Nanobody mutations against a bacterial (S)-ureidoglycine aminohydrolase cupin domain-containing protein

Target sequence: METILFKKQGEAHFTKEFDGKTTSDRIILPEPDGCRVKVTMFRPKVGFHALDIAYTCDETVHMVSGEIRIHLPDGTDVDLERGDTYLAPAGAVYGLTALANSEVFCVFSQAGDGPLPDDT

Starting nanobody, numbered sequentially along the chain: EVQLVESGGGLVQAGGSLRLSCAASGRTDDILTLGWFRQAPGKERTFVARIIVGGGYTYYADSVKGRFTISRDNAKNTVYLQMNSLKPEDTAIYYCAAKLMNNFPDEYDYWGQGTQVTVSS

Computed backbone of the complex, before any changes:
């Protein structure tokens, strides 16, 4: 299948809500879209806090706006703001606090057995 | 599809010790965190201690730091709570809980039936 998938603003499959105010738009999903990635826009409100987060796939995150704090298991904190990127590999454990209302672009990639398209 | 079974509760005098065990069975490959919570009569369930399976990091409620130790058997999905210097306020039903990977936000997925700990003066 070689059809380009376009998702315009407002075309997420659905919006998931947390704590009544924090949201995540499910923009691209593997099953309905026939692809190997999940793409979300996560919008935590200031004060959002979660611990012991880990996924069975890689998570790449780009900060579109705002500021978040990543809590590492050893007690180290890393603050991220607009323009910053991180990757949490499969099995990596972290916590997250929103230090401001934020927009966080997240790509989840399944562990695959083939090369990525850019293995030049 | 994870089952948690606690054991080791009982009656003990203040200043004494108990060791609780929690055996996890079923589909255990995705367990991220194993933890202990407790509920005193008429109170809400509160956090006691937890251990991250992959890295062995441990965390404790302030009320139990220095007195309680959480540990895990490396070869098994069994977690222990060593409780020393027990006080009457430690009296509660103690629950084992498991949190799986891929969960967000931070909520525990499976709970045991609980084991009673009673500390008498």
């Amino acid at each position: 299948m070689e059809t380009i998938l376009f998702k315009k603003q407002g075309e997420a499959h659905f919006t998931k809500e947390f704590d009544g105010k924090t949201t995540s738009d499910r923009i691209i999903l593997p099953e309905p879209d026939g692809c190997r990635v999940k793409v979300t826009m996560f919008r935590p409100k200031v004060g959002f806090h979660a611990l012991d987060i880990a996924y069975t796939c890689d998570e790449t995150v780009h900060m579109v706006s705002g500021e978040i704090r990543i809590h590492l298991p050893d007690g180290t904190d890393v603050d991220l703001e607009r323009g910053d990127t991180y990757l949490a590999p499969a099995g990596a454990v972290y916590g997250l606090t929103a230090l401001a209302n934020s927009e966080v672009f997240c790509v989840f990639s399944q562990a695959g057995d083939g090369p990525l398209p850019d293995d030049t | 599809e994870v089952q948690l079974v606690e054991s080791g509760g009982g009656l003990v005098q203040a200043g004494g010790s108990l060791r609780l065990s929690c055996a996890a069975s079923g589909r255990t490959d995705d367990i991220l965190t194993l933890g202990w919570f407790r509920q005193a009569p008429g109170k809400e369930r509160t956090f006691v201690a937890r251990i991250i399976v992959g890295g062995g990091y441990t965390y404790y409620a302030d009320s139990v730091k220095g007195r309680f130790t959480i540990s895990r058997d490396n070869a098994k999905n069994t977690v222990y709570l060593q409780m020393n210097s027990l006080k009457p306020e430690d009296t509660a039903i103690y629950y084992c809980a498991a949190k799986l990977m891929n969960n967000f936000p931070d909520e525990y997925d499976y709970w045991g039936q609980g084991t009673q700990v009673t500390v008498s003066s």

All structures and binding effects here are computed estimates that only experiments could confirm.

Problem 1. Binder Leu32 in CDR1 lies against target Asp52, Ile53, Ala54 and Val93, while Arg50 in CDR2 forms a salt bridge with Asp52. How does Leu32Gly/Arg50Tyr compare with the start? Solution. It ranks far lower, so the start remains the running best. No reliable binding pose emerges. Losing a hydrophobic side chain and a charge pair could each hurt, but this mutant cannot separate them.

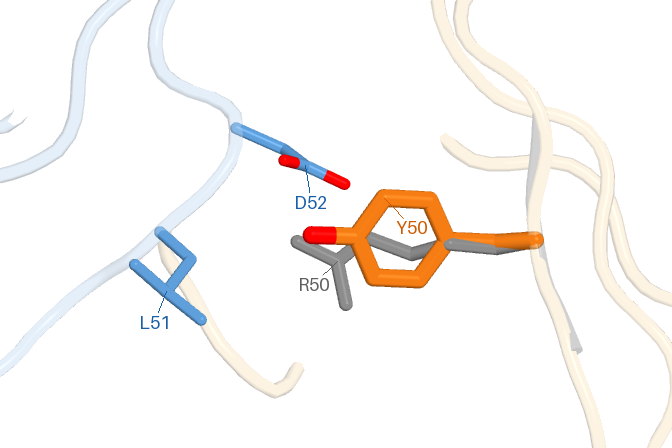
Arg50Tyr is overlaid on the earlier pose near target Leu51 and Asp52, with the old side chain gray, the new one orange and target residues blue. Only one of the repeated predictions is pictured each time, with dashes for its possible hydrogen bonds; the text follows the consensus of the predictions, so the two can differ.

Problem 2. Binder Asp106 in CDR3 only grazes target Ala50 and Leu51. What happens when it changes together with the Leu32 side chain, in Leu32Val/Asp106Asn? Solution. Predicted binding is stronger, and this becomes the running best. Val32 keeps target Asp52, Ala54 and Val93 but gives up Ile53, and binder Met101 loses target Tyr55. Asn106 rests on target Ala50 and hydrogen-bonds to the backbone of His49 and Leu51. Unlike a carboxylate, its amide can donate hydrogen bonds, which may help, though neither mutation is tested alone.

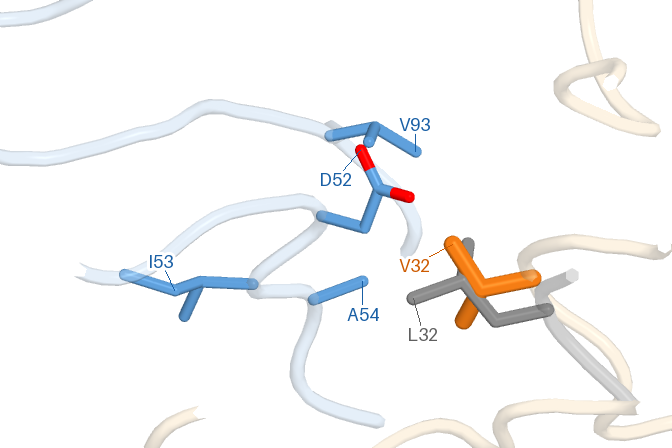
Leu32Val is shown with target Asp52, Ile53, Ala54 and Val93.

Problem 3. In the running best, CDR3 Pro105 sits against target Phe48. What does Pro105Thr do? Solution. The mutation is predicted to be advantageous and is carried forward. Thr105 merely brushes target Leu51, while binder Ile52 gains contact with target Pro73. Threonine's own contacts do not explain the gain; removing proline's backbone constraint may let the loop settle better.

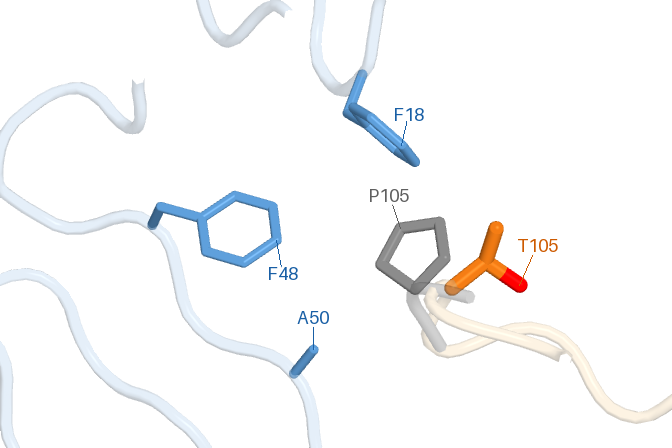
Pro105Thr is shown with target Phe18, Phe48 and Ala50.

Problem 4. Binder Thr33 in CDR1 hydrogen-bonds to target Asp52, and Asn103 in CDR3 hardly reaches target Ala54. How does Thr33Arg/Asn103Phe fare? Solution. It ranks far below the running best and is dropped. The complex cannot be modelled with confidence. Arginine could in principle pair with aspartate, but it may be too long for a site that suits a short hydroxyl side chain. The bulky phenylalanine could also be responsible.

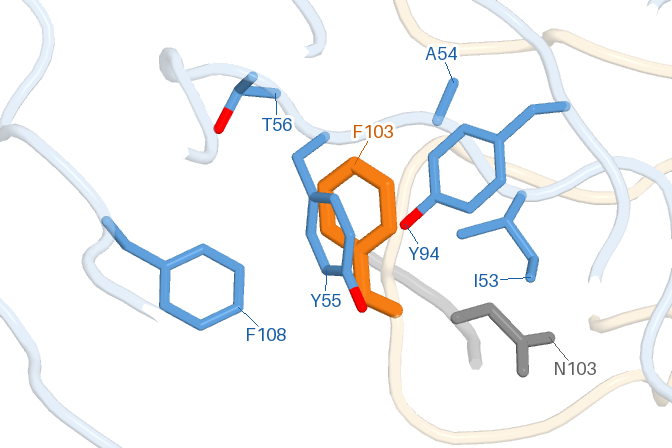
Asn103Phe is overlaid on the earlier pose near target Ile53, Ala54, Tyr55 and Thr56.

Problem 5. Binder Arg50 contacts target Asp52 and forms a salt bridge with it. What is the effect of Arg50Met? Solution. The mutant is predicted to bind much more weakly, so arginine stays. Met50 still touches target Asp52, but the salt bridge is gone, and binder Ile52 loses target Pro73. Methionine offers a long, flexible chain without a charge, which suggests that the charge pair matters more than filling the space.

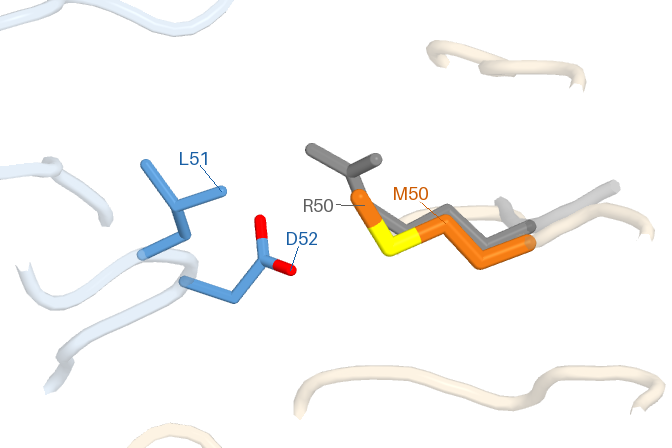
Arg50Met is shown with target Leu51 and Asp52.

Problem 6. Binder Thr33 hydrogen-bonds to target Asp52, while CDR3 Phe104 nestles among target Phe18, Phe42, Phe48 and Ile53. Where does Thr33Ser/Phe104Pro rank? Solution. It ranks higher and becomes the running best. Ser33 preserves the hydrogen bond, Pro104 touches only target Phe18, and binder Asn106 loses its bond to the target's His49 backbone. These thinner contacts do not account for the improvement. Proline might favor a useful loop shape, or serine might fit more easily, but the credit cannot be divided.

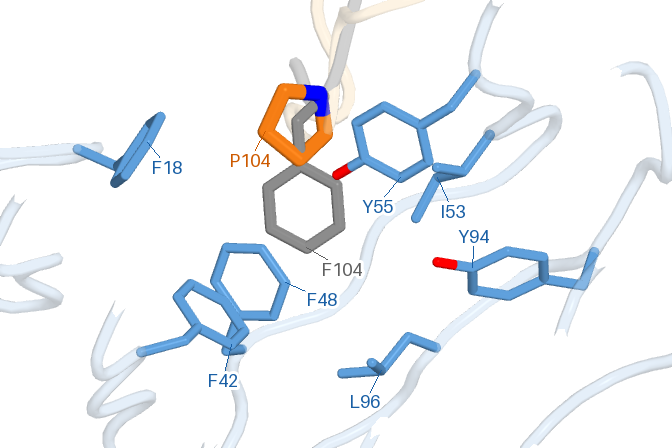
Phe104Pro is shown with target residues including Phe18, Phe42, Phe48 and Ile53.

Problem 7. CDR2 Tyr57 lies against target Pro73 and Asp74. CDR3 Lys99 touches target Asp52 and hydrogen-bonds to the Leu51 backbone. What follows from Tyr57Asp/Lys99Arg? Solution. The pair is predicted to weaken binding and is not kept. Arg99 hydrogen-bonds to the backbone of both target Leu51 and Asp52, but Asp57 scarcely reaches Pro73. Losing the ring and placing a negative charge near target Asp74 may outweigh anything arginine adds, although its separate effect is unknown.

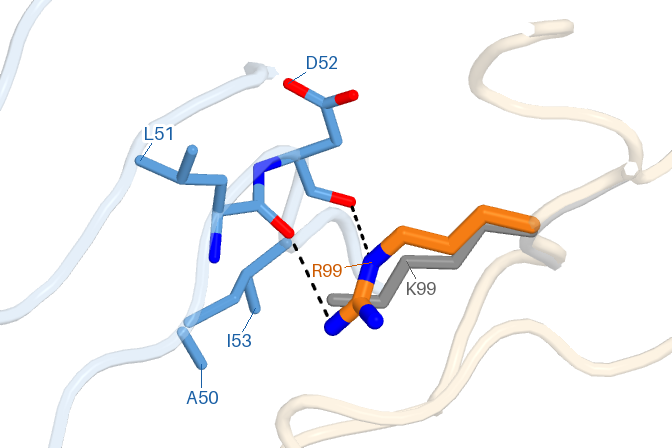
Lys99Arg is shown with target Ala50, Leu51, Asp52 and Ile53.

Problem 8. Binder Tyr57 covers target Pro73 and Asp74, and its CDR2 neighbor Tyr59 hydrogen-bonds to the Pro73 backbone. How does Tyr57Arg/Tyr59Ile compare? Solution. Predicted binding is weaker, leaving the running best unchanged. Arg57 only skims target Pro73 and forms no salt bridge with Asp74. Ile59 makes no lasting contact, though binder Asn106 regains its bond to target His49. With both charges at position 57 appearing in lower-ranked mutants, the missing ring is a plausible shared cause.

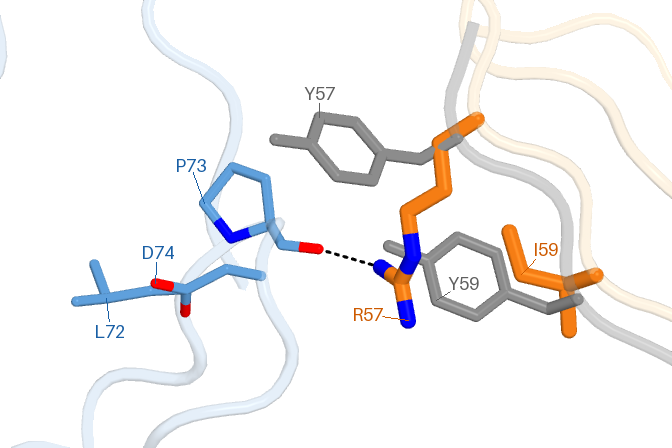
Tyr57Arg/Tyr59Ile is shown with target Leu72, Pro73 and Asp74.

Problem 9. Binder Val32 contacts target Asp52, Ala54 and Val93. What does Val32Arg do to predicted binding? Solution. The mutation is predicted to be damaging, and valine is retained. Arg32 touches only target Ala54 and does not pair with the nearby Asp52. A compact hydrophobic group probably suits the surface formed by target Ala54 and Val93 better than a long, charged one.

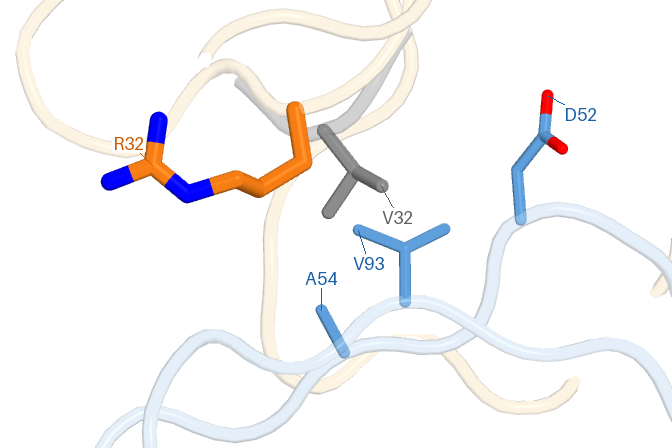
Val32Arg is shown with target Asp52, Ala54 and Val93.

Problem 10. Binder Tyr59 hydrogen-bonds to the backbone of target Pro73. What is the result of Tyr59Arg alone? Solution. It is predicted to be tolerated, ranking about level with the running best, which keeps tyrosine. Arg59 gives up the hydrogen bond and leans on target Leu51 instead. Either the bond contributes little or the new contact compensates for it.

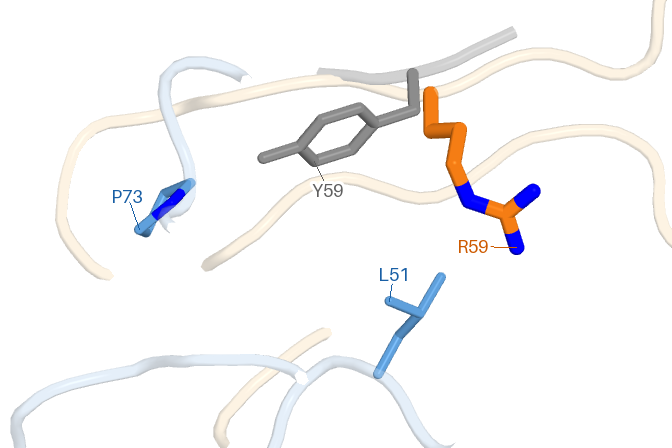
Tyr59Arg is shown with target Leu51 and Pro73.

Problem 11. Binder Lys99 bonds to the target's Leu51 backbone and touches Asp52, while binder Asn103 now just grazes target Ile53. How does Lys99Trp/Asn103Leu fare? Solution. It ranks far lower and is discarded. No dependable pose is found. Tryptophan removes a positive charge beside target Asp52 and may crowd that loop. However, both mutants that put a hydrophobic residue at binder position 103 lack a reliable pose, so leucine may contribute too.

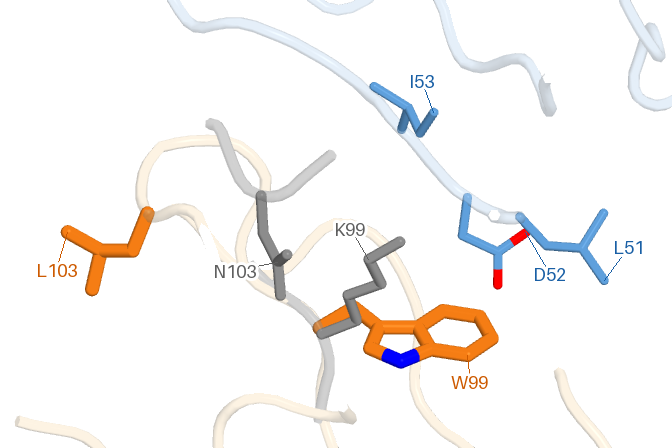
Lys99Trp/Asn103Leu is overlaid on the earlier pose near target Leu51, Asp52 and Ile53.

Problem 12. CDR3 Asn102 makes a backbone-to-backbone hydrogen bond with target Ala54, rests against Tyr55, and hydrogen-bonds to both the backbone and side chain of Thr56. What does Asn102Leu change? Solution. Predicted binding is much weaker, so asparagine stays. Leu102 keeps the target Ala54 bond and Tyr55 contact and also reaches Asp118, but the bonds to Thr56 disappear. Leucine is similar in size to asparagine, which points to the polar amide as the valuable feature.

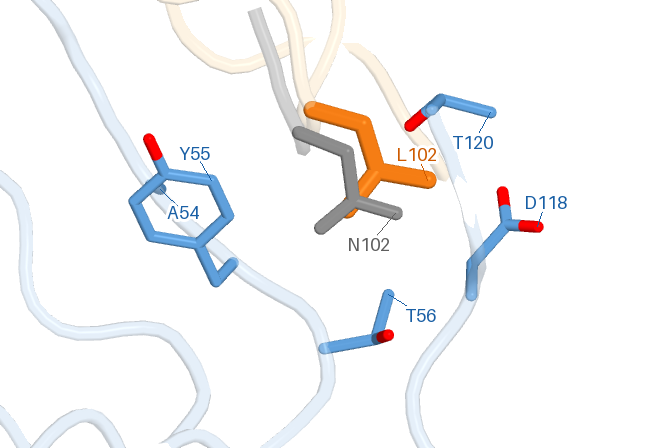
Asn102Leu is shown with target Ala54, Tyr55, Thr56, Asp118 and Thr120.

Problem 13. Binder Ser33 hydrogen-bonds to target Asp52, and Tyr57 spans target Pro73 and Asp74. Where does Ser33Val/Tyr57Leu rank? Solution. It ranks far below the running best, and neither mutation is kept. Val33 touches target Asp52 without a hydrogen bond, and Leu57 reaches only Pro73. Binder Asn106 recovers its bond to target His49. Replacing a hydroxyl with a nonpolar group beside a carboxylate is probably costly, though the lost ring may share the blame.

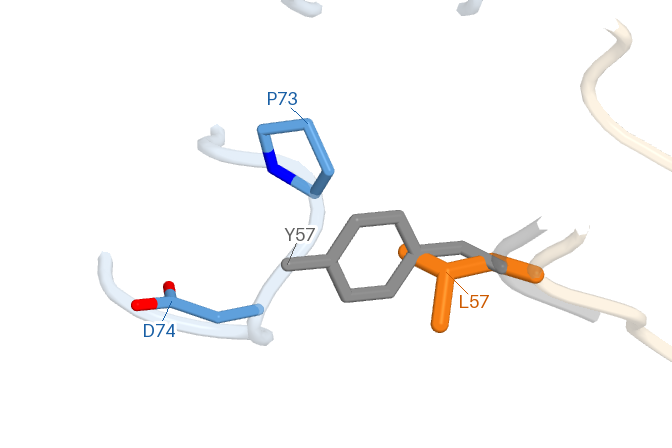
Tyr57Leu is shown with target Pro73 and Asp74.

Problem 14. Binder Tyr57 still lies against target Pro73 and Asp74. What happens when Tyr57Phe removes its hydroxyl? Solution. Predicted binding is essentially unchanged, and the running best stands. Phe57 keeps the same contacts. Together with the aspartate, arginine and leucine mutants, this suggests that the ring does the work, although each of those carries a second mutation.

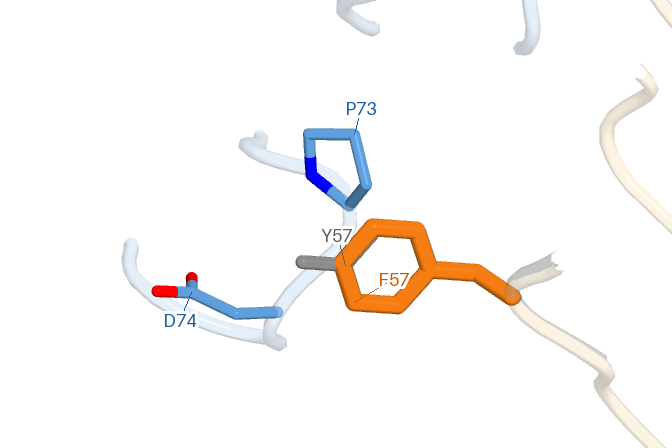
Tyr57Phe is shown with target Pro73 and Asp74.

Problem 15. CDR2 Ile52 touches target Val93, while CDR3 Tyr108 makes only a glancing contact with target Asp52. How does Ile52Trp/Tyr108Val compare? Solution. The mutant is predicted to bind much more weakly and is set aside. Trp52 hydrogen-bonds to target Asp52 and contacts Pro73 and Val93, while Val108 has no stable contact. Binder Tyr59 loses its bond to target Pro73, and binder Asn106 regains its bond to target His49. The new contacts do not explain the drop. Tryptophan may displace its neighbors, or Tyr108 may help support CDR3.

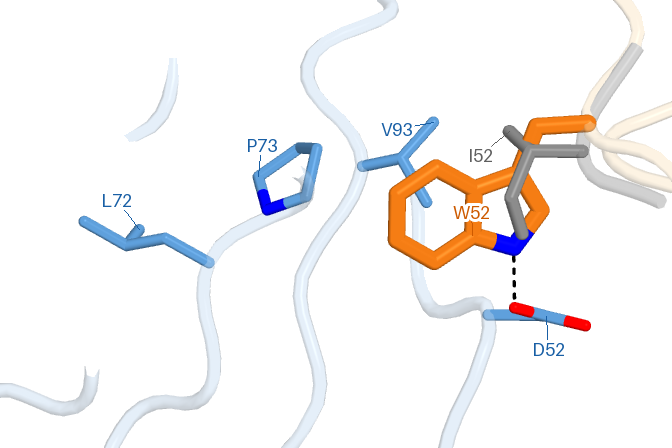
Ile52Trp is shown with target Asp52, Leu72, Pro73 and Val93.

Problem 16. Binder Pro104 touches target Phe18. What is the effect of Pro104Ile? Solution. It ranks about the same, so proline remains. Ile104 reaches target Phe18, Phe42 and Ile53, yet this wider hydrophobic contact brings no clear predicted benefit. The position seems to accept nonpolar side chains of different shapes.

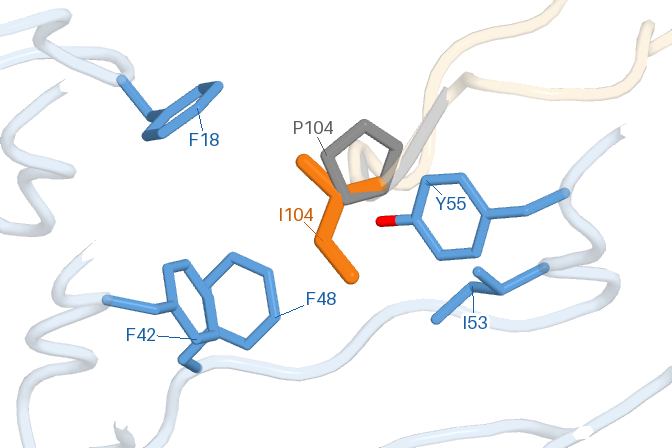
Pro104Ile is shown with target Phe18, Phe42, Phe48, Ile53 and Tyr55.

The best design overall is the mutant from Problem 6, which carries Leu32Val/Thr33Ser/Phe104Pro/Pro105Thr/Asp106Asn. It ranks far above the start, and its interface is modelled with confidence.

Final sequence: EVQLVESGGGLVQAGGSLRLSCAASGRTDDIVSLGWFRQAPGKERTFVARIIVGGGYTYYADSVKGRFTISRDNAKNTVYLQMNSLKPEDTAIYYCAAKLMNNPTNEYDYWGQGTQVTVSS

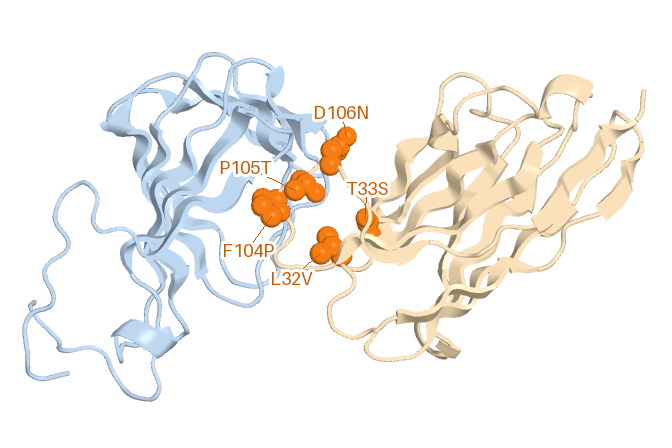
The final complex is shown with the target pale blue, the binder pale orange and the side chains that differ from the start as orange spheres.

The predictions favor a binder that meets the target loop from Leu51 to Thr56 with well-placed polar groups. Target Asp52 is the hub, taking a salt bridge from binder Arg50 and a hydrogen bond from a small hydroxyl side chain at 33, with Lys99 alongside bonding to the target's Leu51 backbone. Binder Asn102 supplies an amide for target Thr56, and Asn106 another for the Leu51 backbone. Single mutations give the firmest support to Arg50 and Asn102.

Around this core, the predictions favor compact hydrophobic residues at binder positions 32 and 52 against target Val93, and an aromatic ring at 57 against target Pro73 and Asp74. Near target Phe18, binder position 104 takes proline or isoleucine, and threonine is preferred over proline at 105. Position 59 accepts tyrosine or arginine.

The changes to avoid are nonpolar replacements at binder positions 50 and 102 and arginine at 32. Paired mutations also caution against losing the hydroxyl at 33 or the ring at 57, and against bulky hydrophobic groups at 52, 99 or 103, even where these add contacts.